# Minibinder substitutions against a Nocardia nitroreductase

The target is a nitroreductase from Nocardia.

Target sequence: MERIFAGLNASLYRVSGGKLGGRLGKAPILLLTTVGRKSGQRRTSPLLYRQEGDRYLIAGSHRGTPTHPDWVLNLRANPDAEVQINSKTIPVTATELSPAERDAAWPGLDAMYPSFADYRSKTDRTIPIFALVPRSDGSAGPR

Starting binder: MFDIDEVVKQFDSFDPDLVRRMAERLLERLREEARKSGDPAFSDVSNDQAVVLVNNSFQYYEEIGSIDKAVDKLVEAYKRAVAR

In silico complex, binder last:
């Protein structure tokens, strides 16, 4: 497979003077790339995120539908992924928040994007939240 | 060329009708540019690359409010990105 468009989002960021590659309204967007658990193929999803210190929080809201988005299932099977934020590609390790951590995280996510609360009300599915933690160069930290 | 249905599936947080309309306009414009130039950059756009292009069209759409104008502006940026 030819990789003609490597760095496409970064190139768009540069030629647009920083206009492209980063936001939906006030809410910031990253591109999450996961490995498909069945196919082994890389899949890229644009997701709203909230930066919390050194980590990025993402929610598997799927607009309140009763099924998880594929990237949730992919991260549960393989927590190593990468994100693209603006022009930067950052390798990350995903950790699914515990119920207590998830509940504590919702107020900040709701403030960023109020529709998240509506999505939770539409479904009995527990909407998971993942913390994406940047990996250091080539290795995990103090593991 | 990318598959519109597959691209729509990748957009978790967006209105799927808007994603579809964006992707349809994008496909139309890429085919037009491919006919004009013969450049594979406009005819060989993968699903993941189309996801990136549609995502960036939404960023223009937030300001402009027109699908066609947002995609047209994105395609002009894409042409500049390809040309260097």

All structures and binding changes here are computational predictions, not measurements.

## Helix 3 and the loop after helix 1

The first mutant is Gln49Lys, in binder helix 3, where the glutamine rests against target Phe5 and Leu8. Predicted binding comes out about equal to that of the starting design, which remains the reference, the design on which each mutant is built. The lysine keeps Leu8 but loses Phe5, suggesting that this contact with Phe5 is dispensable.

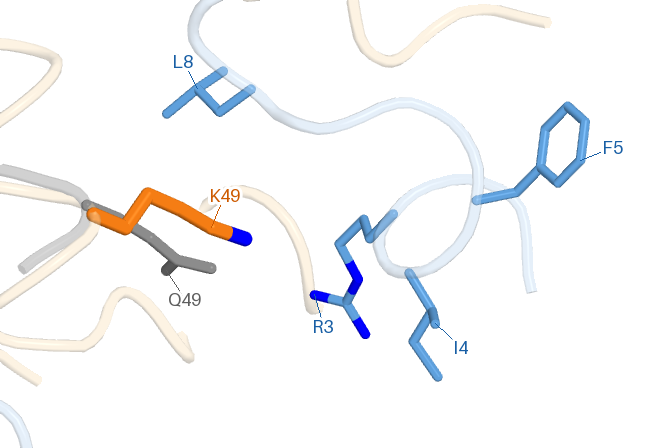
Gln49Lys, with the old side chain in gray, the new one in orange, and target Arg3, Ile4, Phe5 and Leu8 in blue. In every panel, a dashed line is a polar contact in that particular model; the text goes by what most predictions agree on, which may be fewer bonds.

Glu63Asp shortens a helix 3 residue that has no consistent target contact. Predicted affinity matches the reference, and the substitution is not kept. The aspartate forms a salt bridge with target Lys19, which may gain little over leaving both charges in water.

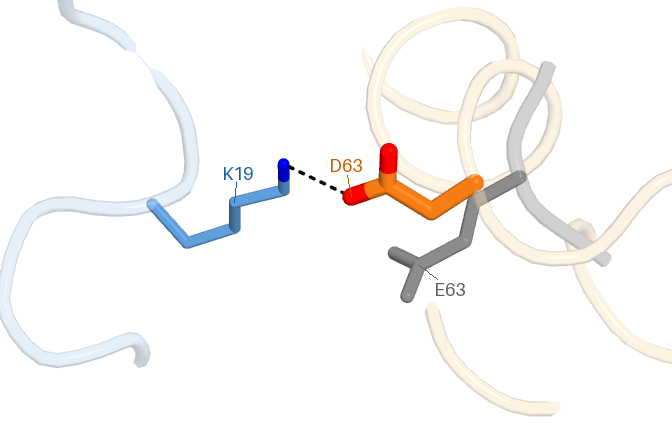
Glu63Asp beside target Lys19.

Gln59Tyr replaces a glutamine that lies against target Leu20, Gly21 and Arg23 and hydrogen-bonds to the backbone of Gly21 and Gly22. Modelled binding holds, and the reference is unchanged. The tyrosine contacts target Lys19 and Leu20, while binder Ser13 gains a hydrogen bond to target Ser61. These contacts may offset the lost backbone bonds.

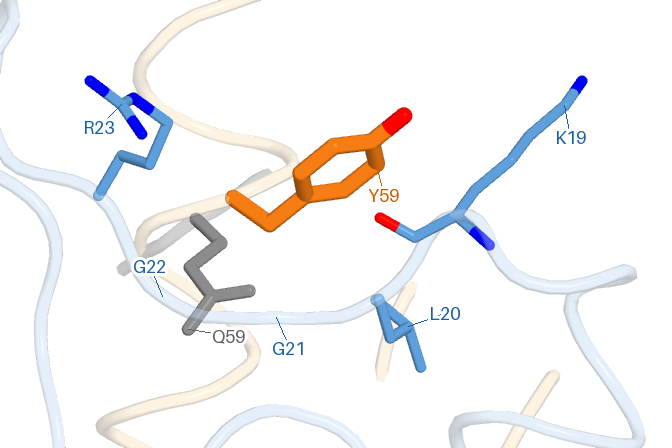
Gln59Tyr with the target loop from Lys19 to Arg23.

The next mutant combines Phe14Tyr, Asp44Phe and Gln59Leu. Binder Phe14 touches target Leu24 and Ile29, Asp44 has no regular partner, and Gln59 bonds to the target's Gly21 loop. If we introduce all three, the model shows far looser binding, and they are dropped. No reliable binding arrangement emerges, so the damage cannot be traced to one substitution.

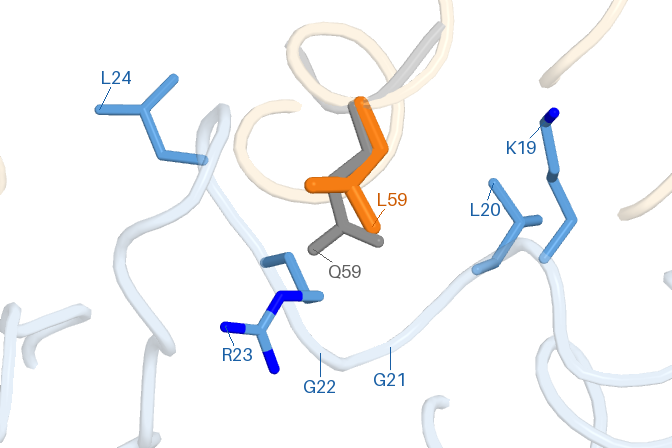
Gln59Leu laid onto the earlier design's pose, with target Lys19 to Leu24.

Gln10Trp, Phe14Asp and Ala41Ile also come together. Binder Gln10 grazes the target strand from Arg43 to Pro46, Phe14 sits on target Leu24 and Ile29, and Ala41 makes no lasting contact. If these substitutions are made, the binder is expected to bind worse, so none is kept. Its placement is again uncertain. A charge facing a hydrophobic patch is a plausible cost, but Phe14Asp is not tested alone.

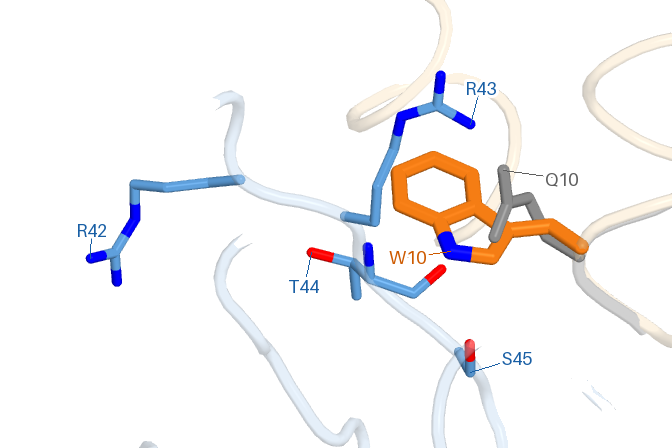
Gln10Trp laid onto the earlier design's pose, with target Arg42 to Ser45.

Glu62Thr alters a helix 3 residue that contacts target Gly25. The substitution is predicted to disfavor binding and is discarded. The model gives no dependable contacts to explain this, although a β-branched threonine generally suits a helix less well than glutamate.

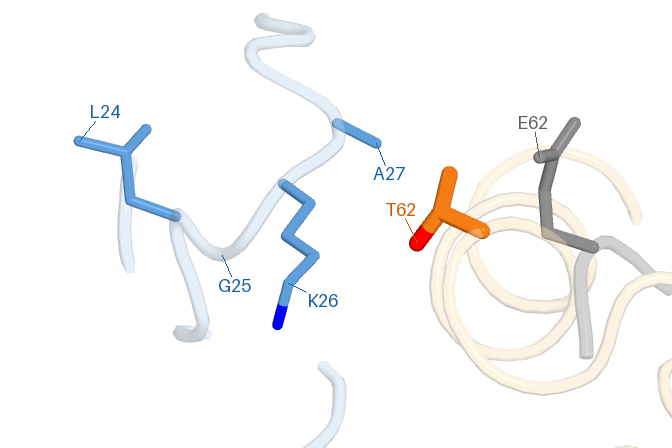
Glu62Thr with target Leu24, Gly25, Lys26 and Ala27.

## Around target Pro46 and Arg63

Ser13Ile changes a binder loop residue that only brushes target Leu48, Arg63, Tyr113 and Tyr119. Computed binding comes out stronger, and this mutant becomes the reference. The isoleucine settles against target Leu48, while binder Phe14 loses target Ile29. A larger nonpolar side chain probably covers hydrophobic surface that serine hardly reaches.

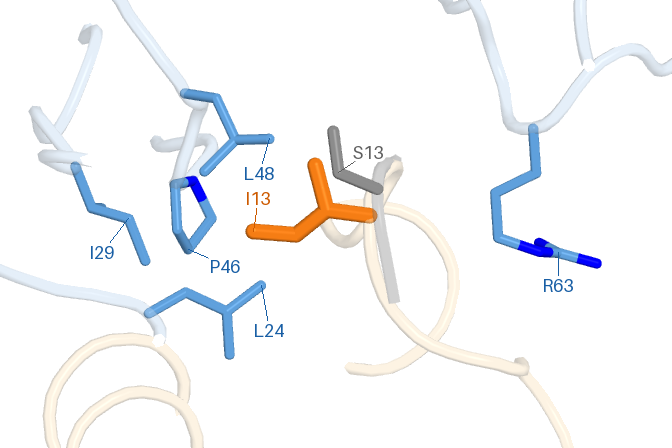
Ser13Ile among target Leu24, Ile29, Pro46, Leu48 and Arg63.

Pro16Asp, Asn55Phe and Asn56Ser are made together. Binder Pro16 touches target Arg63, and binder Asn55 touches target Pro46. Binder Asn56 contacts target Leu12 and Leu20 and hydrogen-bonds to Asn9 and the Gly21 backbone. Predicted affinity is level with the reference, which stays in place. Asp16 forms a salt bridge with target Arg63 and Phe55 covers target Ile29 and Pro46, but Ser56 retains only Leu20. Gains and losses may cancel.

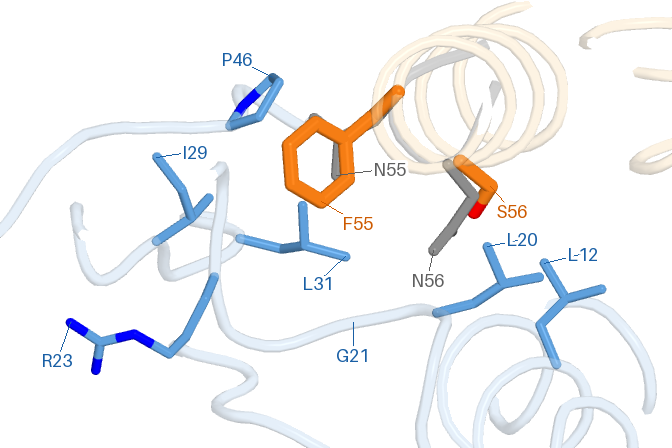
Asn55Phe and Asn56Ser with target Leu12, Leu20, Gly21, Ile29 and Pro46.

Val52Gln, Leu53Ile and Glu63Tyr all fall in helix 3. The valine contacts target Leu8 and Asn9, the leucine contacts Leu8, and the glutamate just reaches Lys19. Modelled binding worsens, and the set is dropped. The binder shifts, placing Gln52 on target Leu31, Ile53 on Phe5 and Tyr63 on Lys19. Binder Asn56 loses target Leu20 and its bond to Gly21, so the shift may cost more than the new contacts return.

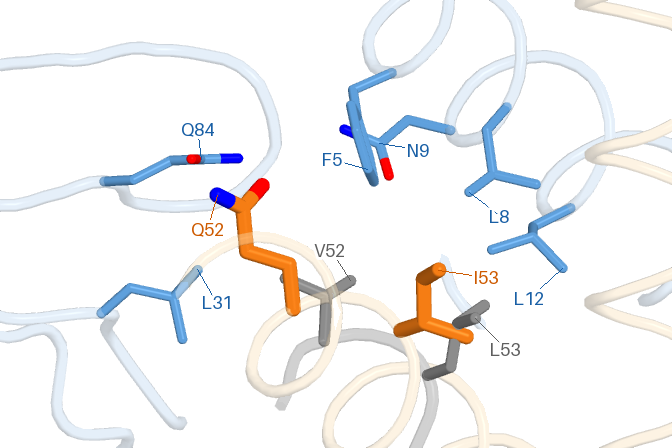
Val52Gln and Leu53Ile with target Phe5, Leu8, Asn9 and Leu31.

Asp15Pro replaces a binder loop residue in marginal contact with target Arg63. If we introduce it, we see steady predicted binding, and the reference stands. Proline makes the same faint contact, suggesting that this side chain contributes little to the interface.

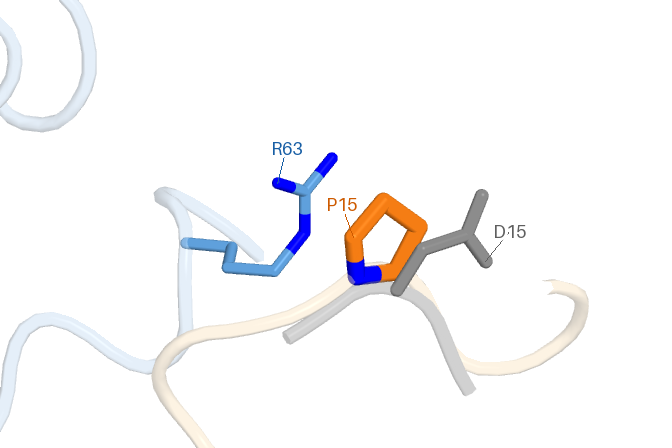
Asp15Pro near target Arg63.

In the mutant carrying Phe14Leu, Leu53Ile and Asn55Tyr, the replaced residues touch target Leu24, Leu8 and Pro46, respectively. With these changes the binder is predicted to bind worse, and they are not kept. Leu14 and Ile53 retain those partners, while Tyr55 spreads over target Gly21, Ile29, Leu31 and Pro46 and bonds to the Arg23 backbone. Contacts elsewhere are both gained and lost, and they do not clearly explain the decline.

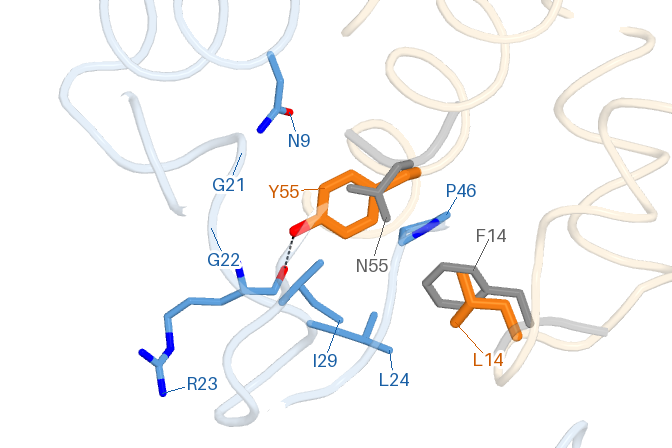
Asn55Tyr and Phe14Leu with target Gly21, Arg23, Leu24, Ile29 and Pro46.

## The target's Gly21 loop and Thr44 strand

Gln49Lys returns alongside Asn56Tyr and Gln59Ser. In the reference, Gln49 touches target Leu8, and Asn56 contacts target Leu12 and Leu20 while bonding to Asn9 and Gly21. Gln59 lies on target Leu20 and Arg23, bonding to the latter's backbone. The combination favors binding in the model and becomes the reference.

Tyr56 keeps the bond to target Asn9 and lies across Asn9, Leu12, Leu20 and Gly21. Binder Ser59 and Asn55 both bond to the target's Gly21 backbone, and Lys49 touches target Phe5 and Leu8. Since Gln49Lys alone is neutral in the starting design, the gain may come from an aromatic ring beside small backbone-bonding residues, though neither of the other substitutions is isolated.

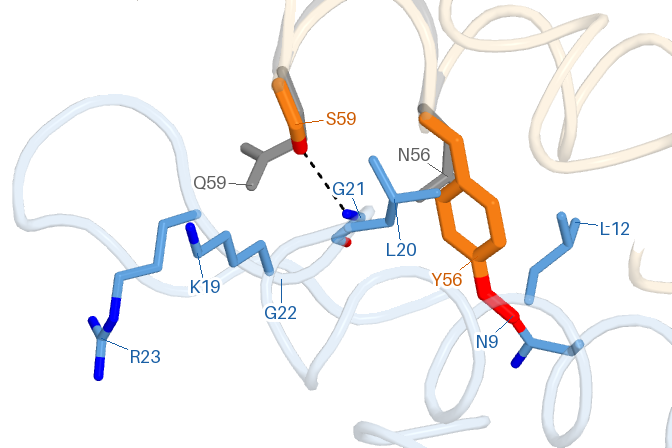
Asn56Tyr and Gln59Ser with target Asn9, Leu12 and Lys19 to Arg23.

Asn55Asp puts a charge on the binder residue that now bonds to the target's Gly21 backbone and touches Pro46. Predicted binding comes out weaker, so asparagine stays. Aspartate keeps Pro46 but loses the bond, and binder Tyr56 switches its hydrogen bond from target Asn9 to Gln84. The likely reason is that a carboxylate, unlike an amide, cannot donate a hydrogen bond to a backbone carbonyl.

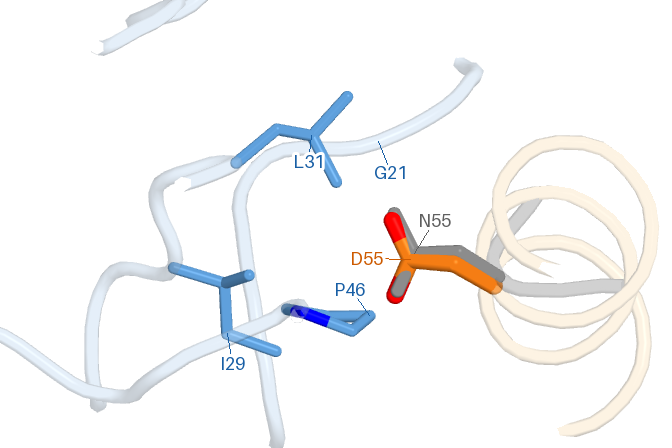
Asn55Asp with target Gly21, Ile29, Leu31 and Pro46.

Asp48Asn changes a helix 3 residue that contacts only target Phe5. Computed affinity increases, making this mutant the reference. The asparagine keeps Phe5, adds target Arg43 and Thr44, and hydrogen-bonds to the backbone of Arg42 and Thr44. Despite the nearby arginines, a neutral amide seems to suit this strand better than an acid, probably because it can both donate and accept hydrogen bonds.

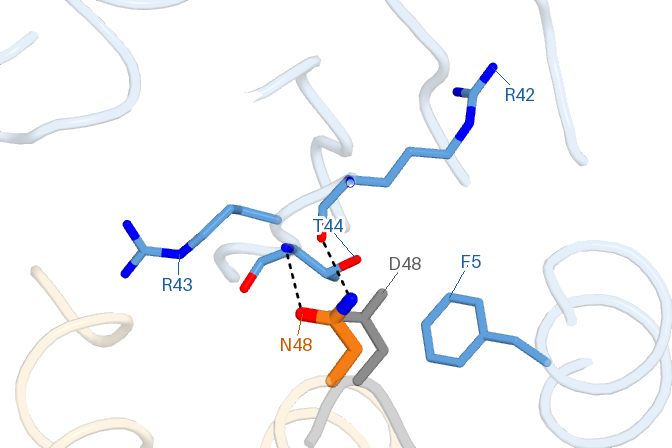
Asp48Asn with target Phe5, Arg42, Arg43 and Thr44.

## Around the target's first helix and Leu20

Lys36Arg, Ile64Thr and Ala77Ile come next. The first two positions have no persistent target contact, while binder Ala77, in helix 4, lightly touches target Leu12 and Val15. Predicted binding holds, and the reference is retained. Ile77 now rests on target Val15 and Ser16, and the other two still lack partners. The added contact may be too peripheral to matter.

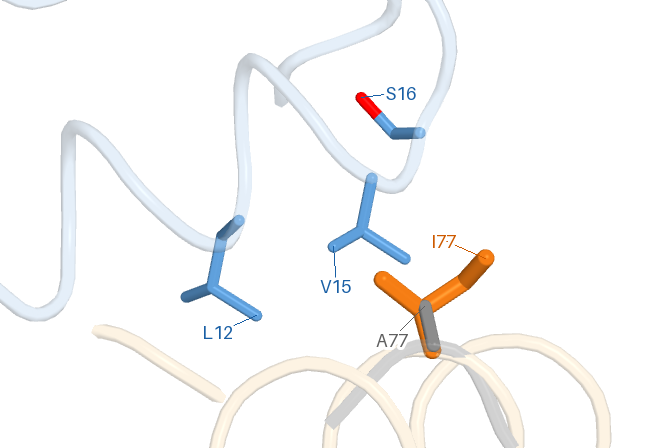
Ala77Ile with target Leu12, Val15 and Ser16.

Pro16Glu, Asn55His and Leu74Arg are combined. The proline touches target Arg63, the asparagine holds target Gly21 and Pro46, and the leucine grazes target Leu20. Introducing them gives much looser predicted binding, and they are discarded. Glu16 forms a salt bridge with target Arg63, but the binder shifts and its Ile13 leaves target Ile29 and Pro46. His55 contacts target Ile29, Leu31 and Pro46 without the Gly21 bond, and Arg74 finds no stable partner. The lost contacts, or a charge disturbing the binder's own packing at position 74, could contribute.

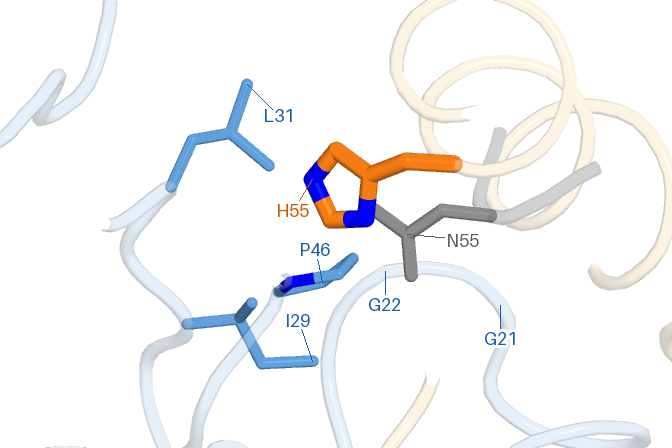
Asn55His with target Gly21, Gly22, Ile29, Leu31 and Pro46.

Lys49Gln, Tyr56Phe and Tyr60Ala alter helix 3. Lys49 touches target Leu8, Tyr56 covers target Leu12, Leu20 and Gly21, and Tyr60 also touches Leu20. If these are made, the binder is expected to bind about equally well, so the reference stays. Phe56 keeps the tyrosine's contacts and adds target Tyr13, Gln49 touches target Phe5 and Leu8, and Ala60 scarcely reaches Leu20. This suggests that neither the hydroxyl at 56 nor the ring at 60 is essential.

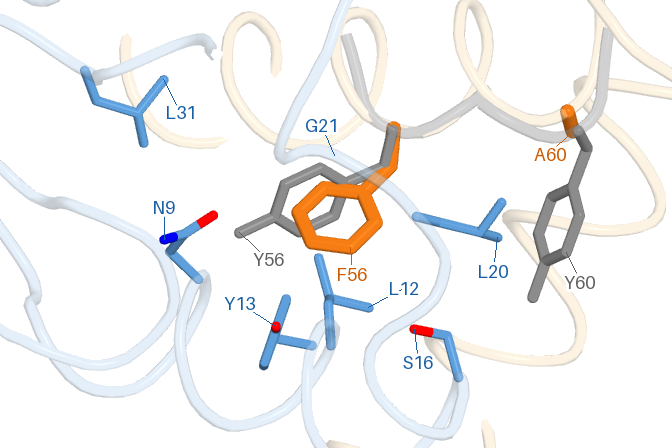
Tyr56Phe and Tyr60Ala with target Leu12, Tyr13, Leu20 and Gly21.

## The whole interface

The best design carries Ser13Ile, Asp48Asn, Gln49Lys, Asn56Tyr and Gln59Ser. It is predicted to bind far better than the start, with a confidently modelled interface.

Final binder: MFDIDEVVKQFDIFDPDLVRRMAERLLERLREEARKSGDPAFSDVSNNKAVVLVNYSFSYYEEIGSIDKAVDKLVEAYKRAVAR

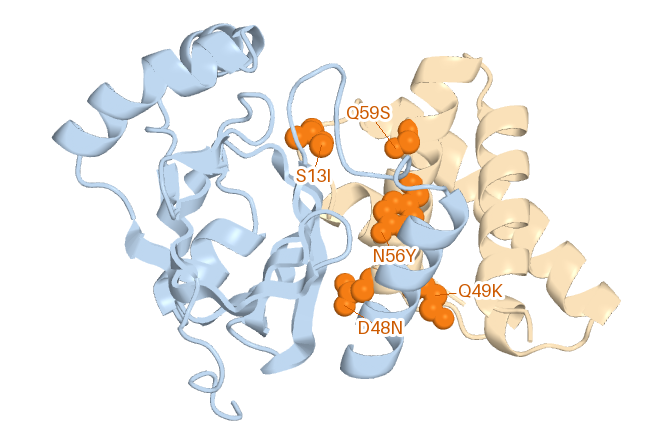
The final complex, with the target in pale blue, the binder in pale orange and the side chains that differ from the start as orange spheres.

The predictions favor a binder that grips with the loop at positions 11 to 14 and with helix 3, while helix 4 rests on the target's first helix. In the loop, they favor a hydrophobic Ile13 against target Ile29, Pro46 and Leu48. Beside it, binder Phe11 and Asp12 bond through their backbones to target Arg63, and binder Phe14 covers target Leu24.

On helix 3, they favor asparagine over aspartate at 48 and 55, where neutral amides bond to the target backbone. They also favor an aromatic residue at 56, over target Leu12 and Leu20, paired with a serine at 59, though this rests on combined substitutions. Binder positions 15, 49 and 63 tolerate the single changes tried, and no mutant with a new salt bridge improves predicted binding.

The predictions argue against acids at binder positions 48 and 55 and threonine at 62. Replacing binder Phe14, Val52, Leu53 or Leu74 also calls for caution, although each is changed only alongside other residues.